# Substitutions at an antibody interface with ribonuclease VapC

The target was ribonuclease VapC from Pseudomonadota, a member of a family of toxins from bacterial toxin–antitoxin systems. The binder was an antibody Fv, made of a heavy and a light variable domain, set against a mostly helical site.

Target sequence: MILLDTSVWIDHFRQKDAQVAAILQSGLALTHPFVIGELACGSLKSRTSILGLLGTLPQARAAREHEALFFIDRHKLMGQGIGYIDAHLLAATALTEGAKLWTRDKRLGALAQRLELAYLKAAH

Starting design: VH: QITLKESGPTLVKPTQTLTLTCTFSGFSIDTDGVAASWIRQPPGKALEWLASIFDFGINLNNPSLKSRLTVTKDTSKNQVVLTMTNMDPVDTATYYCARLLISESGTVFFDIWGQGTLVTVSS VL: DIQMTQSPSSLSTSVGDRVTITCRASQDIKKRLAWYQQKPGKAPKLLIYAASTLQSGVASRFSGSGSGTDFTFTISSLQPEDVATYFCQQGYRFPATFGQGTKLEIK

In silico complex, binder last:
């Protein structure tokens, strides 16, 4: 299962991404309440349908506030150039068995790789 | 007066590819908040959702059928096309196209259905 | 996948009777459920969505209720034209899945 970060969704809506389409068609896409929330703050075409559809996709296990703060401290995520939502996505990925995080953010991606949580694109 | 109509072959041999077309009348398949869907019903059995195609670059296929399904749309003809490969006798069913809506509460439902077309897979 | 189980599988009753059909989801689907009517050789017809919202043009004798895993469909007074198979569909998560149906007949 692959948790798609907000940046991946935005790029897909701007210009269709074949890898995203394959993940969706295979039923492997995970969402997160904060990703849906970030998308809801943007300008979406077909807003009701996109937000409604994202709500029908499986969700990663969202970390509780104390779990997210514990995760930040345990893995030394402070001062790494990521925000609280990013830390929540890393935590949710870790809490969801077999999940990997896909992001286009270089800093978040590097941290996901360090934690062995990064989605690695399939071989060509 | 929105209507959907399925067209295509009614008899297919095993291993052949099925192509079905759904034509929308009285409604544009490009309308925001709407998806076109394919659903089948084997004789005497439950309905099975096959695939849905949305305007915003999302196509969803039933994972149980994996890469056998391709759904495309032709907005100039107001049509949606289902292609299903490697047909087998167990795929014998009535194939429906349907309009998918998502309610404000997030319920996915199918409000308008075509009359369906029976496809028999037999040697 | 979310499994939908209907009860009973068939029901025979008299015109004017109250009919109750239940649908159980294998996990919490909130109120994201639809009910359909299907007559022999015909396409399904949507009756109810979002568990309890009556589709436009559907008779008021049809109603639905429930949330979570347990849902109920009711015909308040059975009419001759209501002879059909009724089935539920969860619209909470793809793949959308359907109940096996309840065949309703008149004695």
């Amino acid at each position: 299962m692959i948790l798609l970060d907000t940046s991946v969704w935005i790029d897909h809506f701007r210009q269709k991404d074949a890898q995203v389409a394959a993940i969706l068609q295979s039923g492997l896409a995970l969402t997160h309440p904060f990703v849906i929330g970030e998308l809801a703050c943007g300008s979406l075409k077909s807003r009701t349908s996109i937000l409604g559809l994202l709500g029908t996709l499986p969700q990663a296990r969202a970390a509780r506030e104390h779990e997210a703060l514990f995760f930040i401290d345990r893995h030394k995520l402070m001062g790494q150039g990521i925000g609280y939502i990013d830390a929540h996505l890393l935590a949710a990925t870790a809490l969801t068995e077999g999940a990997k995080l896909w992001t286009r953010d270089k800093r978040l991606g590097a941290l996901a790789q360090r934690l062995e949580l990064a989605y690695l694109k399939a071989a060509h | 007066q929105i209507t959907l109509k399925e067209s295509g072959p009614t008899l297919v041999k095993p291993t052949q590819t099925l192509t079905l077309t759904c034509t929308f009348s009285g409604f544009s398949i490009d309308t925001d908040g709407v998806a076109a869907s394919w659903i089948r019903q084997p004789p005497g059995k439950a309905l099975e959702w096959l695939a849905s195609i949305f305007d915003f670059g999302i196509n969803l296929n039933n994972p149980s059928l994996k890469s056998r399904l391709t759904v495309t749309k032709d907005t100039s003809k107001n049509q949606v096309v289902l292609t299903m490969t490697n047909m087998d006798p167990v795929d014998t069913a009535t194939y429906y196209c349907a309009r998918l809506l998502i309610s404000e509460s997030g319920t996915v439902f199918f409000d308008i259905w075509g009359q369906g077309t029976l496809v028999t897979v037999s040697s | 996948d979310i499994q939908m189980t209907q009860s009973p599988s068939s029901l025979s009753t008299s015109v004017g009777d109250r009919v109750t059909i239940t649908c159980r989801a294998s996990q919490d689907i909130k109120k994201r459920l639809a009910w359909y009517q299907q007559k022999p050789g015909k396409a399904p017809k949507l009756l109810i969505y979002a568990a309890s919202t009556l589709q436009s043009g559907v008779a008021s004798r049809f109603s639905g209720s429930g949330s979570g895993t347990d849902f109920t469909f009711t015909i308040s007074s059975l009419q001759p034209e209501d002879v059909a198979t009724y089935f539920c569909q969860q619209g909470y998560r793809f793949p959308a899945t359907f109940g096996q149906g309840t065949k309703l007949e008149i004695k």

On the target, the site included the helical residues H12, F13, A21, L24 to S26, R47 to L53, G55 and T56, along with K16, S46, L57 and P58 in loops. Antibody residues are labelled heavy or light below, and numbering is sequential along each chain as shown, not by an antibody scheme. Every structure and every effect on binding was a computer prediction, and none was measured. Each mutant was made from the running best, initially the starting design, and compared with it.

## 1. Heavy D32M

Heavy D32, in CDR-H1, lay against target S46 and formed a hydrogen bond with it. Replacing it with methionine was expected to make little difference, and the substitution was not kept. The methionine gave up the contact with target S46 and rested against target K45, so new packing may have offset the lost hydrogen bond.

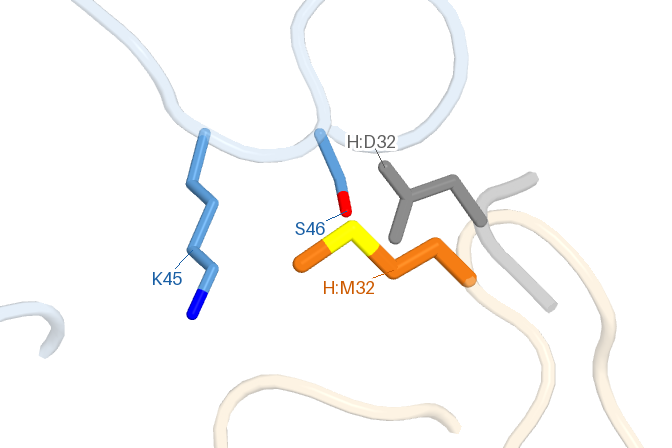
Heavy D32M beside target K45 and S46, with the old side chain in gray, the new one in orange and target residues in blue. Each close-up shows one of several predicted models, with close polar atoms joined by dashes; the text goes by what most predictions agree on, which may be fewer bonds.

## 2. Heavy V108I

In CDR-H3, heavy V108 only grazed target T56. Isoleucine, larger by one carbon, was expected neither to help nor to hurt. It settled against target T56, while heavy D32 lost its hydrogen bond to target S46. A small gain and a small loss may have cancelled, and the valine stayed.

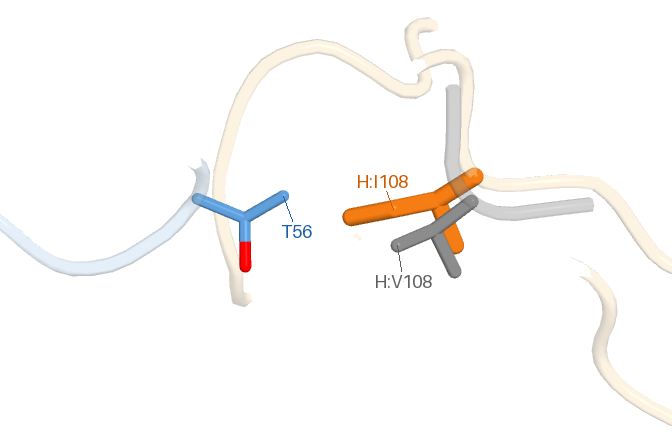
Heavy V108I with target T56.

## 3. Light Y92T

This mutant put threonine in place of light Y92, a CDR-L3 residue in faint contact with target G55 and T56. Predicted binding was essentially unchanged, and so was the running best. Threonine made the same marginal contacts, suggesting that the aromatic ring had contributed little.

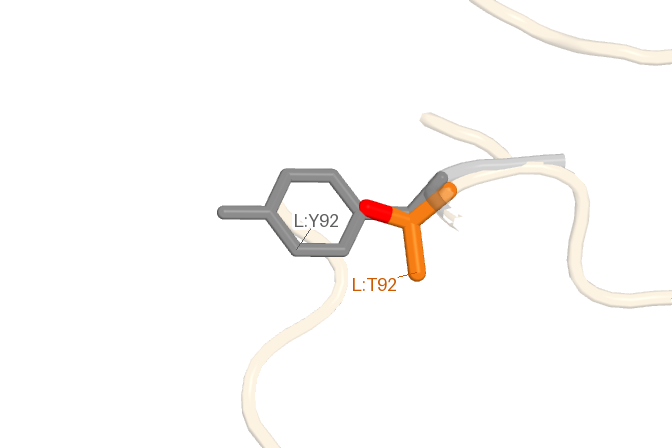
Light Y92T, with no target residue near enough to be drawn.

## 4. Heavy V34T

Heavy V34, which brushed target S49 from CDR-H1, became threonine, similar in shape but polar. No real effect was expected, and the substitution was set aside. Threonine had no lasting contact with the target, although heavy V108 now leaned on target T56. Heavy position 34 seemed too peripheral for this modest change to matter.

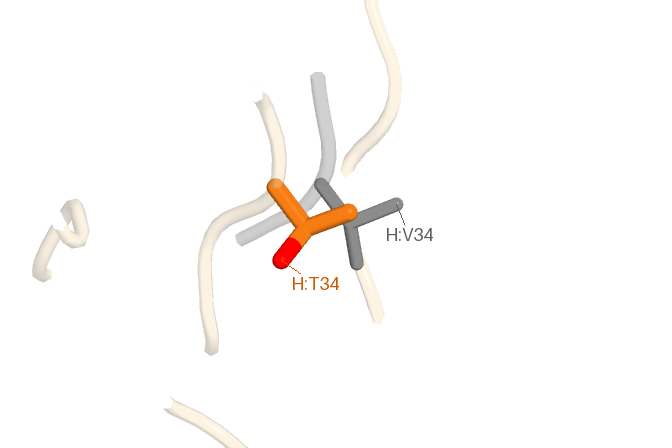
Heavy V34T, with no target residue within drawing distance.

## 5. Heavy D32S

Serine replaced heavy D32, the packing and hydrogen-bonding partner of target S46. The mutant was expected to bind about as well as the running best and was not adopted. Serine kept the hydrogen bond but not the packing. Elsewhere, heavy N61 gained a backbone-to-backbone hydrogen bond with target Q25, and heavy V108 met target T56. In this arrangement, a neutral hydroxyl could apparently stand in for the carboxylate.

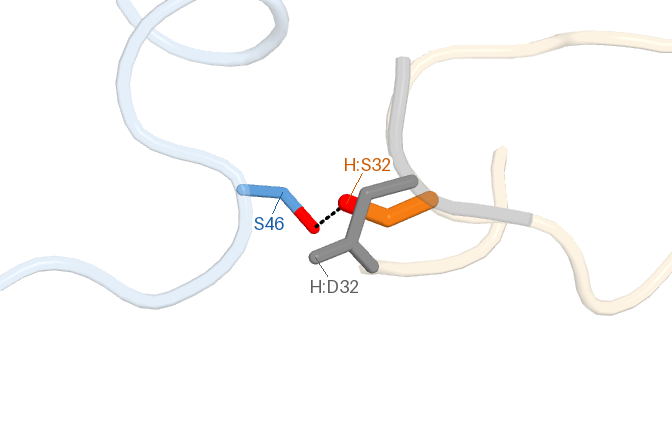
Heavy D32S with target S46.

## 6. Light R93H

Light R93, in CDR-L3, skimmed target T56 and P58. A histidine here was expected to be neutral, so arginine remained. The ring sat more firmly against target T56, but that closer contact evidently brought no net advantage.

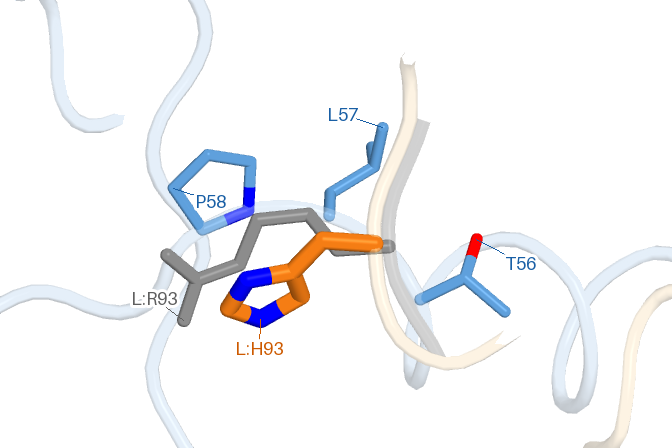
Light R93H near target T56, L57 and P58.

## 7. Light Y92V

Light Y92, at the fringe of target G55 and T56, was changed to valine. The expected effect was negligible, and the starting design remained the running best. Valine touched those residues as lightly as tyrosine and threonine had. With aromatic, polar and aliphatic side chains faring alike, the position probably bore little of the interface.

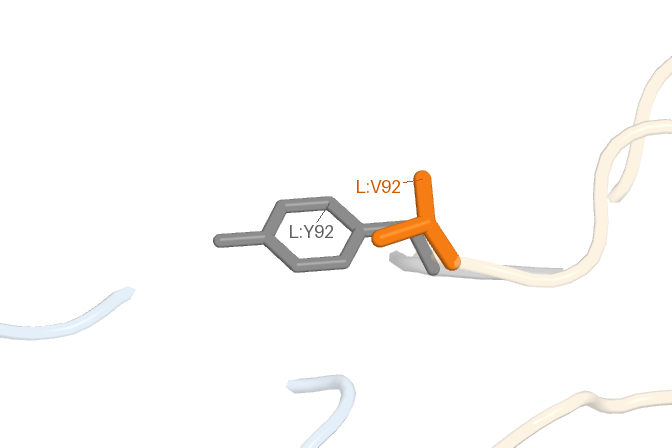
Light Y92V, with no target residue close enough to appear.

## 8. Heavy G33H

Heavy G33, in CDR-H1, used its backbone to hydrogen-bond to target S49. Introducing histidine was expected to leave binding much as it was, and glycine was retained.

The histidine found no stable partner on the target. Heavy D32 lost its packing with target S46, and heavy F56 lost its packing with target S49 and L53. Meanwhile, heavy N61 gained hydrogen bonds to the backbone of target Q25, and heavy V108 closed in on target T56. The flat outcome therefore concealed a rearrangement, whose gains perhaps balanced its losses.

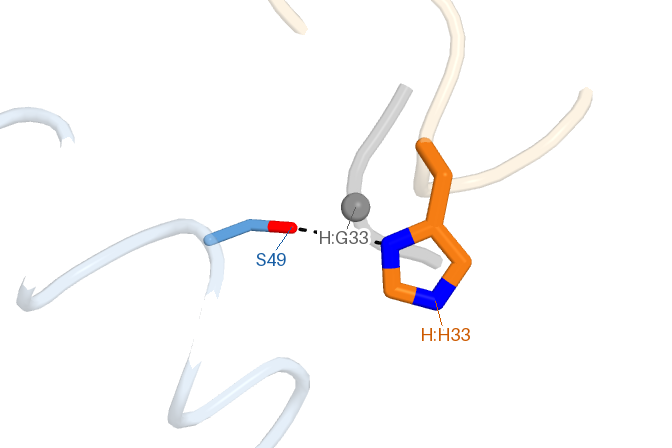
Heavy G33H with target S49.

## 9. Heavy I58L

Heavy I58, in CDR-H2, lay against the hydrophobic target residues L24 and L53. Its replacement by leucine was expected to help, and this mutant became the running best.

Leucine kept only the contact with target L24. Heavy D32 exchanged its hydrogen bond to target S46 for packing against target T48 and hydrogen bonds to that residue's side chain and backbone. Heavy G57 lost its backbone hydrogen bond to target H12, and heavy I102 lost its packing with target L53. Leucine has the same size as isoleucine but branches farther from the backbone, so the benefit may have come from a shape that let the neighbouring loops sit differently.

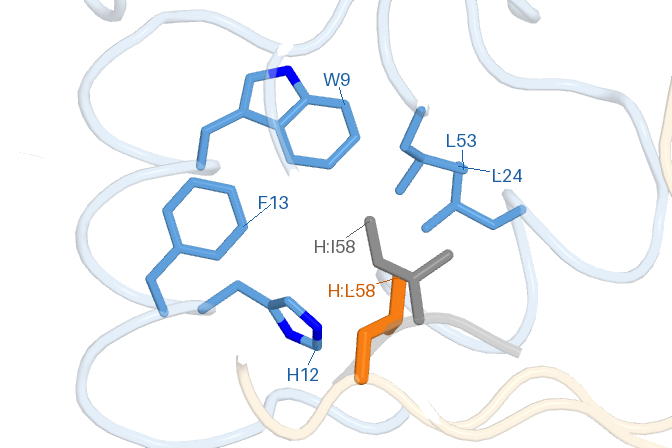
Heavy I58L among target W9, H12, F13, L24 and L53.

## 10. Light F94D

In the running best, light F94 of CDR-L3 made only glancing contact with target L53 and T56. Aspartate in its place was expected to hurt badly and was rejected. The mutant could not be placed on the target reliably, leaving no new contacts to interpret. One plausible cause was the cost of putting a charge beside a hydrophobic surface, where it would lose water without gaining a partner. The ring may also have supported nearby antibody loops.

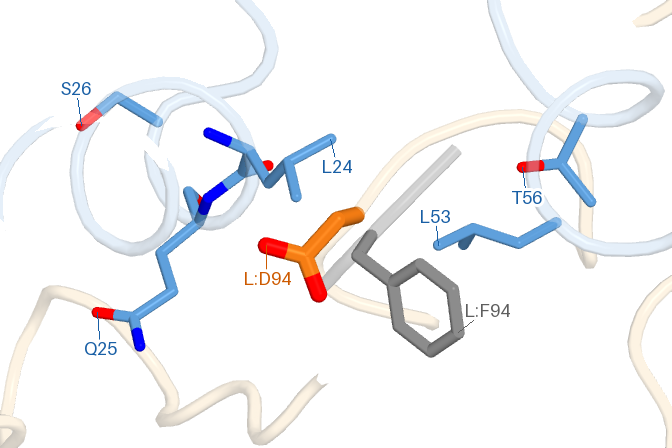
Light F94D laid onto the earlier design's pose, with target L24, Q25, S26, L53 and T56.

## 11. Heavy D55S

Heavy D55, in CDR-H2, hydrogen-bonded to target S46 and S49. Shortening it to serine was expected to hurt, so aspartate stayed.

Serine made no persistent contact with the target. Heavy D32 also let go of target T48 and returned to hydrogen bonding with target S46. New packing, of heavy N59 against target Q25 and heavy L60 against target L57, did not make up the difference. The carboxylate probably had the reach to engage the target serines and so helped hold CDR-H1 in place.

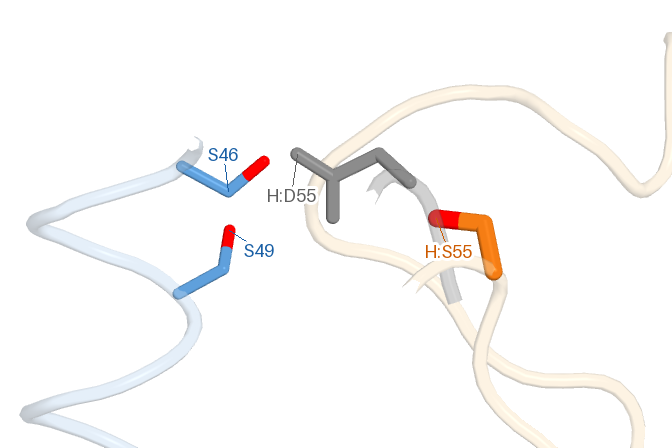
Heavy D55S with target S46 and S49.

## 12. Heavy D32K

By now heavy D32 rested against target S46 and T48, with hydrogen bonds to the side chain of target T48 and the backbone of target T48 and S49. Reversing its charge with lysine was expected to hurt severely, and the mutant was discarded.

Lysine scarcely reached target K45 and S46, and the antibody shifted. Heavy D55 lost its hydrogen bond to target S46, and heavy F56 came away from target S46 and S49, while heavy N59 and L60 gained contacts with target Q25 and L57, respectively. Aspartate suits the start of a helix, where backbone NH groups are exposed, whereas lysine was probably repelled there and by target K45 and R47. Since methionine and serine had been tolerated, albeit before heavy I58L, the positive charge may have mattered more than the loss of aspartate.

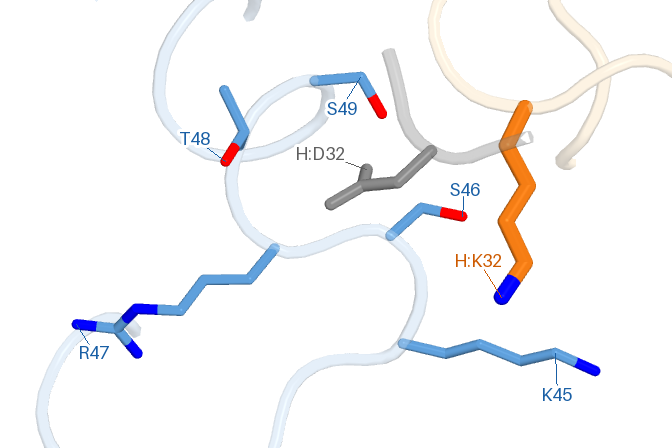
Heavy D32K alongside target K45, S46, R47, T48 and S49.

## 13. Heavy L60Y

Tyrosine replaced heavy L60, a CDR-H2 residue resting on target L24. This was expected to bring neither benefit nor harm, and it was not carried forward. Tyrosine kept that contact and extended to target G27 and L57, while light F94 drew closer to target T56. There was evidently room for a larger side chain, but a wider footprint did not improve predicted binding.

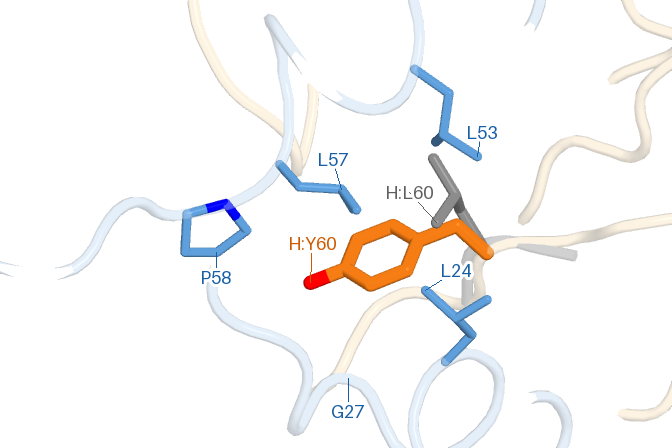
Heavy L60Y, with the old binder laid onto the new pose, near target L24, G27, L53, L57 and P58.

## 14. Heavy L60H

The same heavy L60, against target L24, was next changed to histidine. This substitution was expected to hurt and was dropped. Histidine lost the packing with target L24 and only brushed target L53. Because tyrosine had fitted, a ring alone was unlikely to be the problem. More probably, the smaller and more polar imidazole covered this hydrophobic patch poorly.

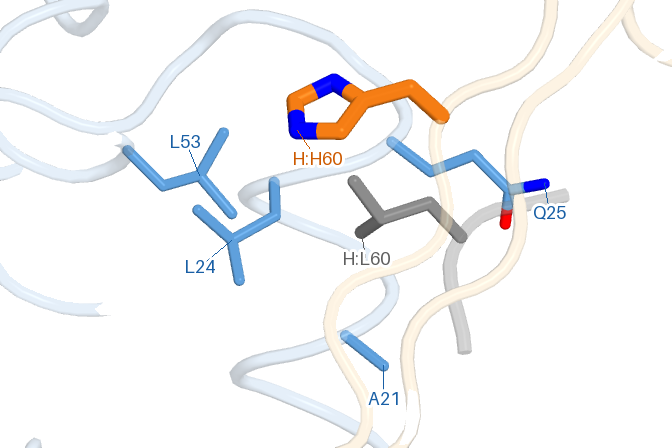
Heavy L60H near target A21, L24, Q25 and L53.

## 15. Light S52D

Light S52, in CDR-L2, had no consistent contact with the target. With aspartate there, no appreciable change was expected, and the running best stood. The new residue also stayed clear of the target, so its charge presumably remained in solvent.

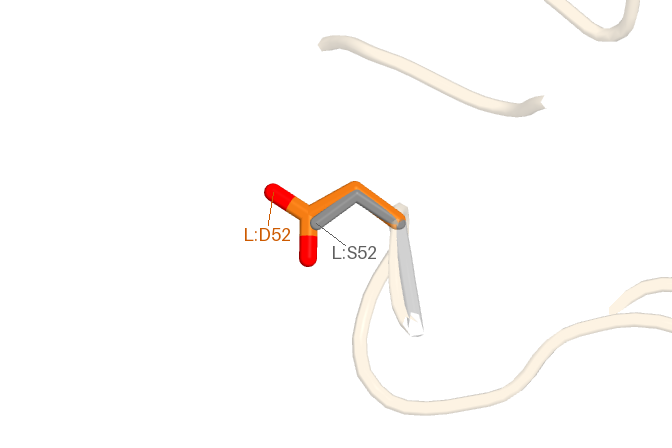
Light S52D, with the old binder laid onto the new pose and no target residue near enough to be drawn.

## 16. Heavy V108F

Heavy V108, still just within reach of target T56, was replaced by phenylalanine. The substitution was expected to help greatly, and it joined heavy I58L in the running best.

The ring lay against target T56. In the same loop, heavy E104 gained a salt bridge with target R47 and packing against target T48 and L51. Isoleucine had also reached target T56, in the starting design, without benefit, so that contact alone seemed insufficient. The larger aromatic side chain may have positioned CDR-H3 so that heavy E104 could engage the helix.

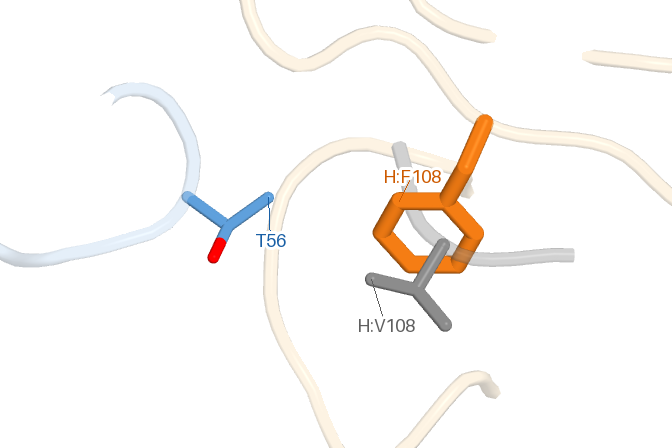
Heavy V108F with target T56.

## 17. Light R32K

Light R32, in CDR-L1, donated a hydrogen bond to the backbone of target G55. Lysine, which preserved the positive charge, was expected to help and was carried forward. It lost the hydrogen bond and made only slight contact with target G55, so the contacts did not explain the improvement.

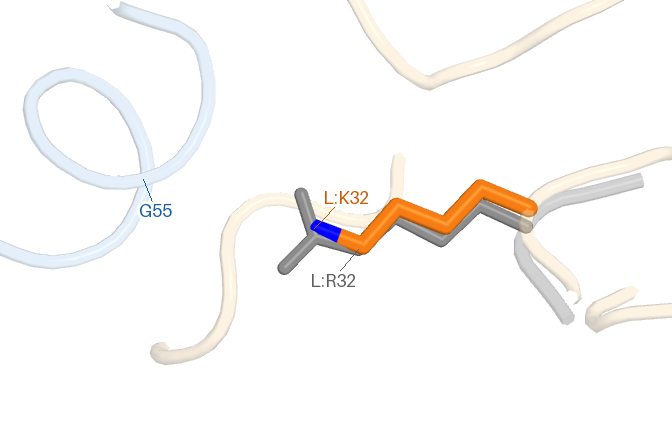
Light R32K with target G55.

## The final design and what the predictions favored

The overall best design carried heavy I58L, heavy V108F and light R32K. It was predicted to bind far better than the starting design, and its interface was modelled with confidence.

Final design: VH: QITLKESGPTLVKPTQTLTLTCTFSGFSIDTDGVAASWIRQPPGKALEWLASIFDFGLNLNNPSLKSRLTVTKDTSKNQVVLTMTNMDPVDTATYYCARLLISESGTFFFDIWGQGTLVTVSS VL: DIQMTQSPSSLSTSVGDRVTITCRASQDIKKKLAWYQQKPGKAPKLLIYAASTLQSGVASRFSGSGSGTDFTFTISSLQPEDVATYFCQQGYRFPATFGQGTKLEIK

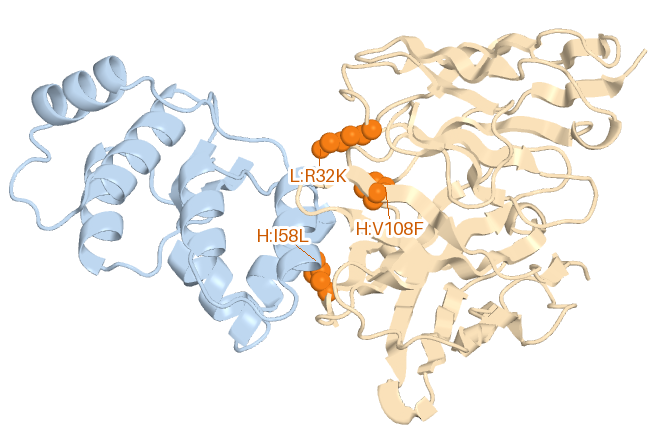
The whole final complex, with the target in pale blue, the binder in pale orange and side chains that differ from the start as orange spheres.

Around target S46 to S49, the predictions favored acidic side chains able to accept hydrogen bonds. Heavy D55 engaged the target serines, heavy D32 met the backbone and hydroxyls at the start of the helix, and heavy E104 paired with target R47. Heavy E104 was never varied, so its value was inferred from its contacts.

The patch formed by target F13, L24, I50 and L53 was covered by hydrophobic side chains from heavy F56, L58 and L60. Leucine was preferred to isoleucine at heavy 58, while either leucine or tyrosine served at heavy 60. Beside target T56, the predictions favored phenylalanine at heavy 108 and light 94. Lysine was preferred to arginine at light 32, for reasons that remained unclear.

The substitutions tried at heavy 33 and 34 and at light 52, 92 and 93 made little predicted difference. Those to avoid were a short serine at heavy 55, a polar histidine at heavy 60 and, above all, a positive charge at heavy 32 or a negative charge in place of the ring at light 94.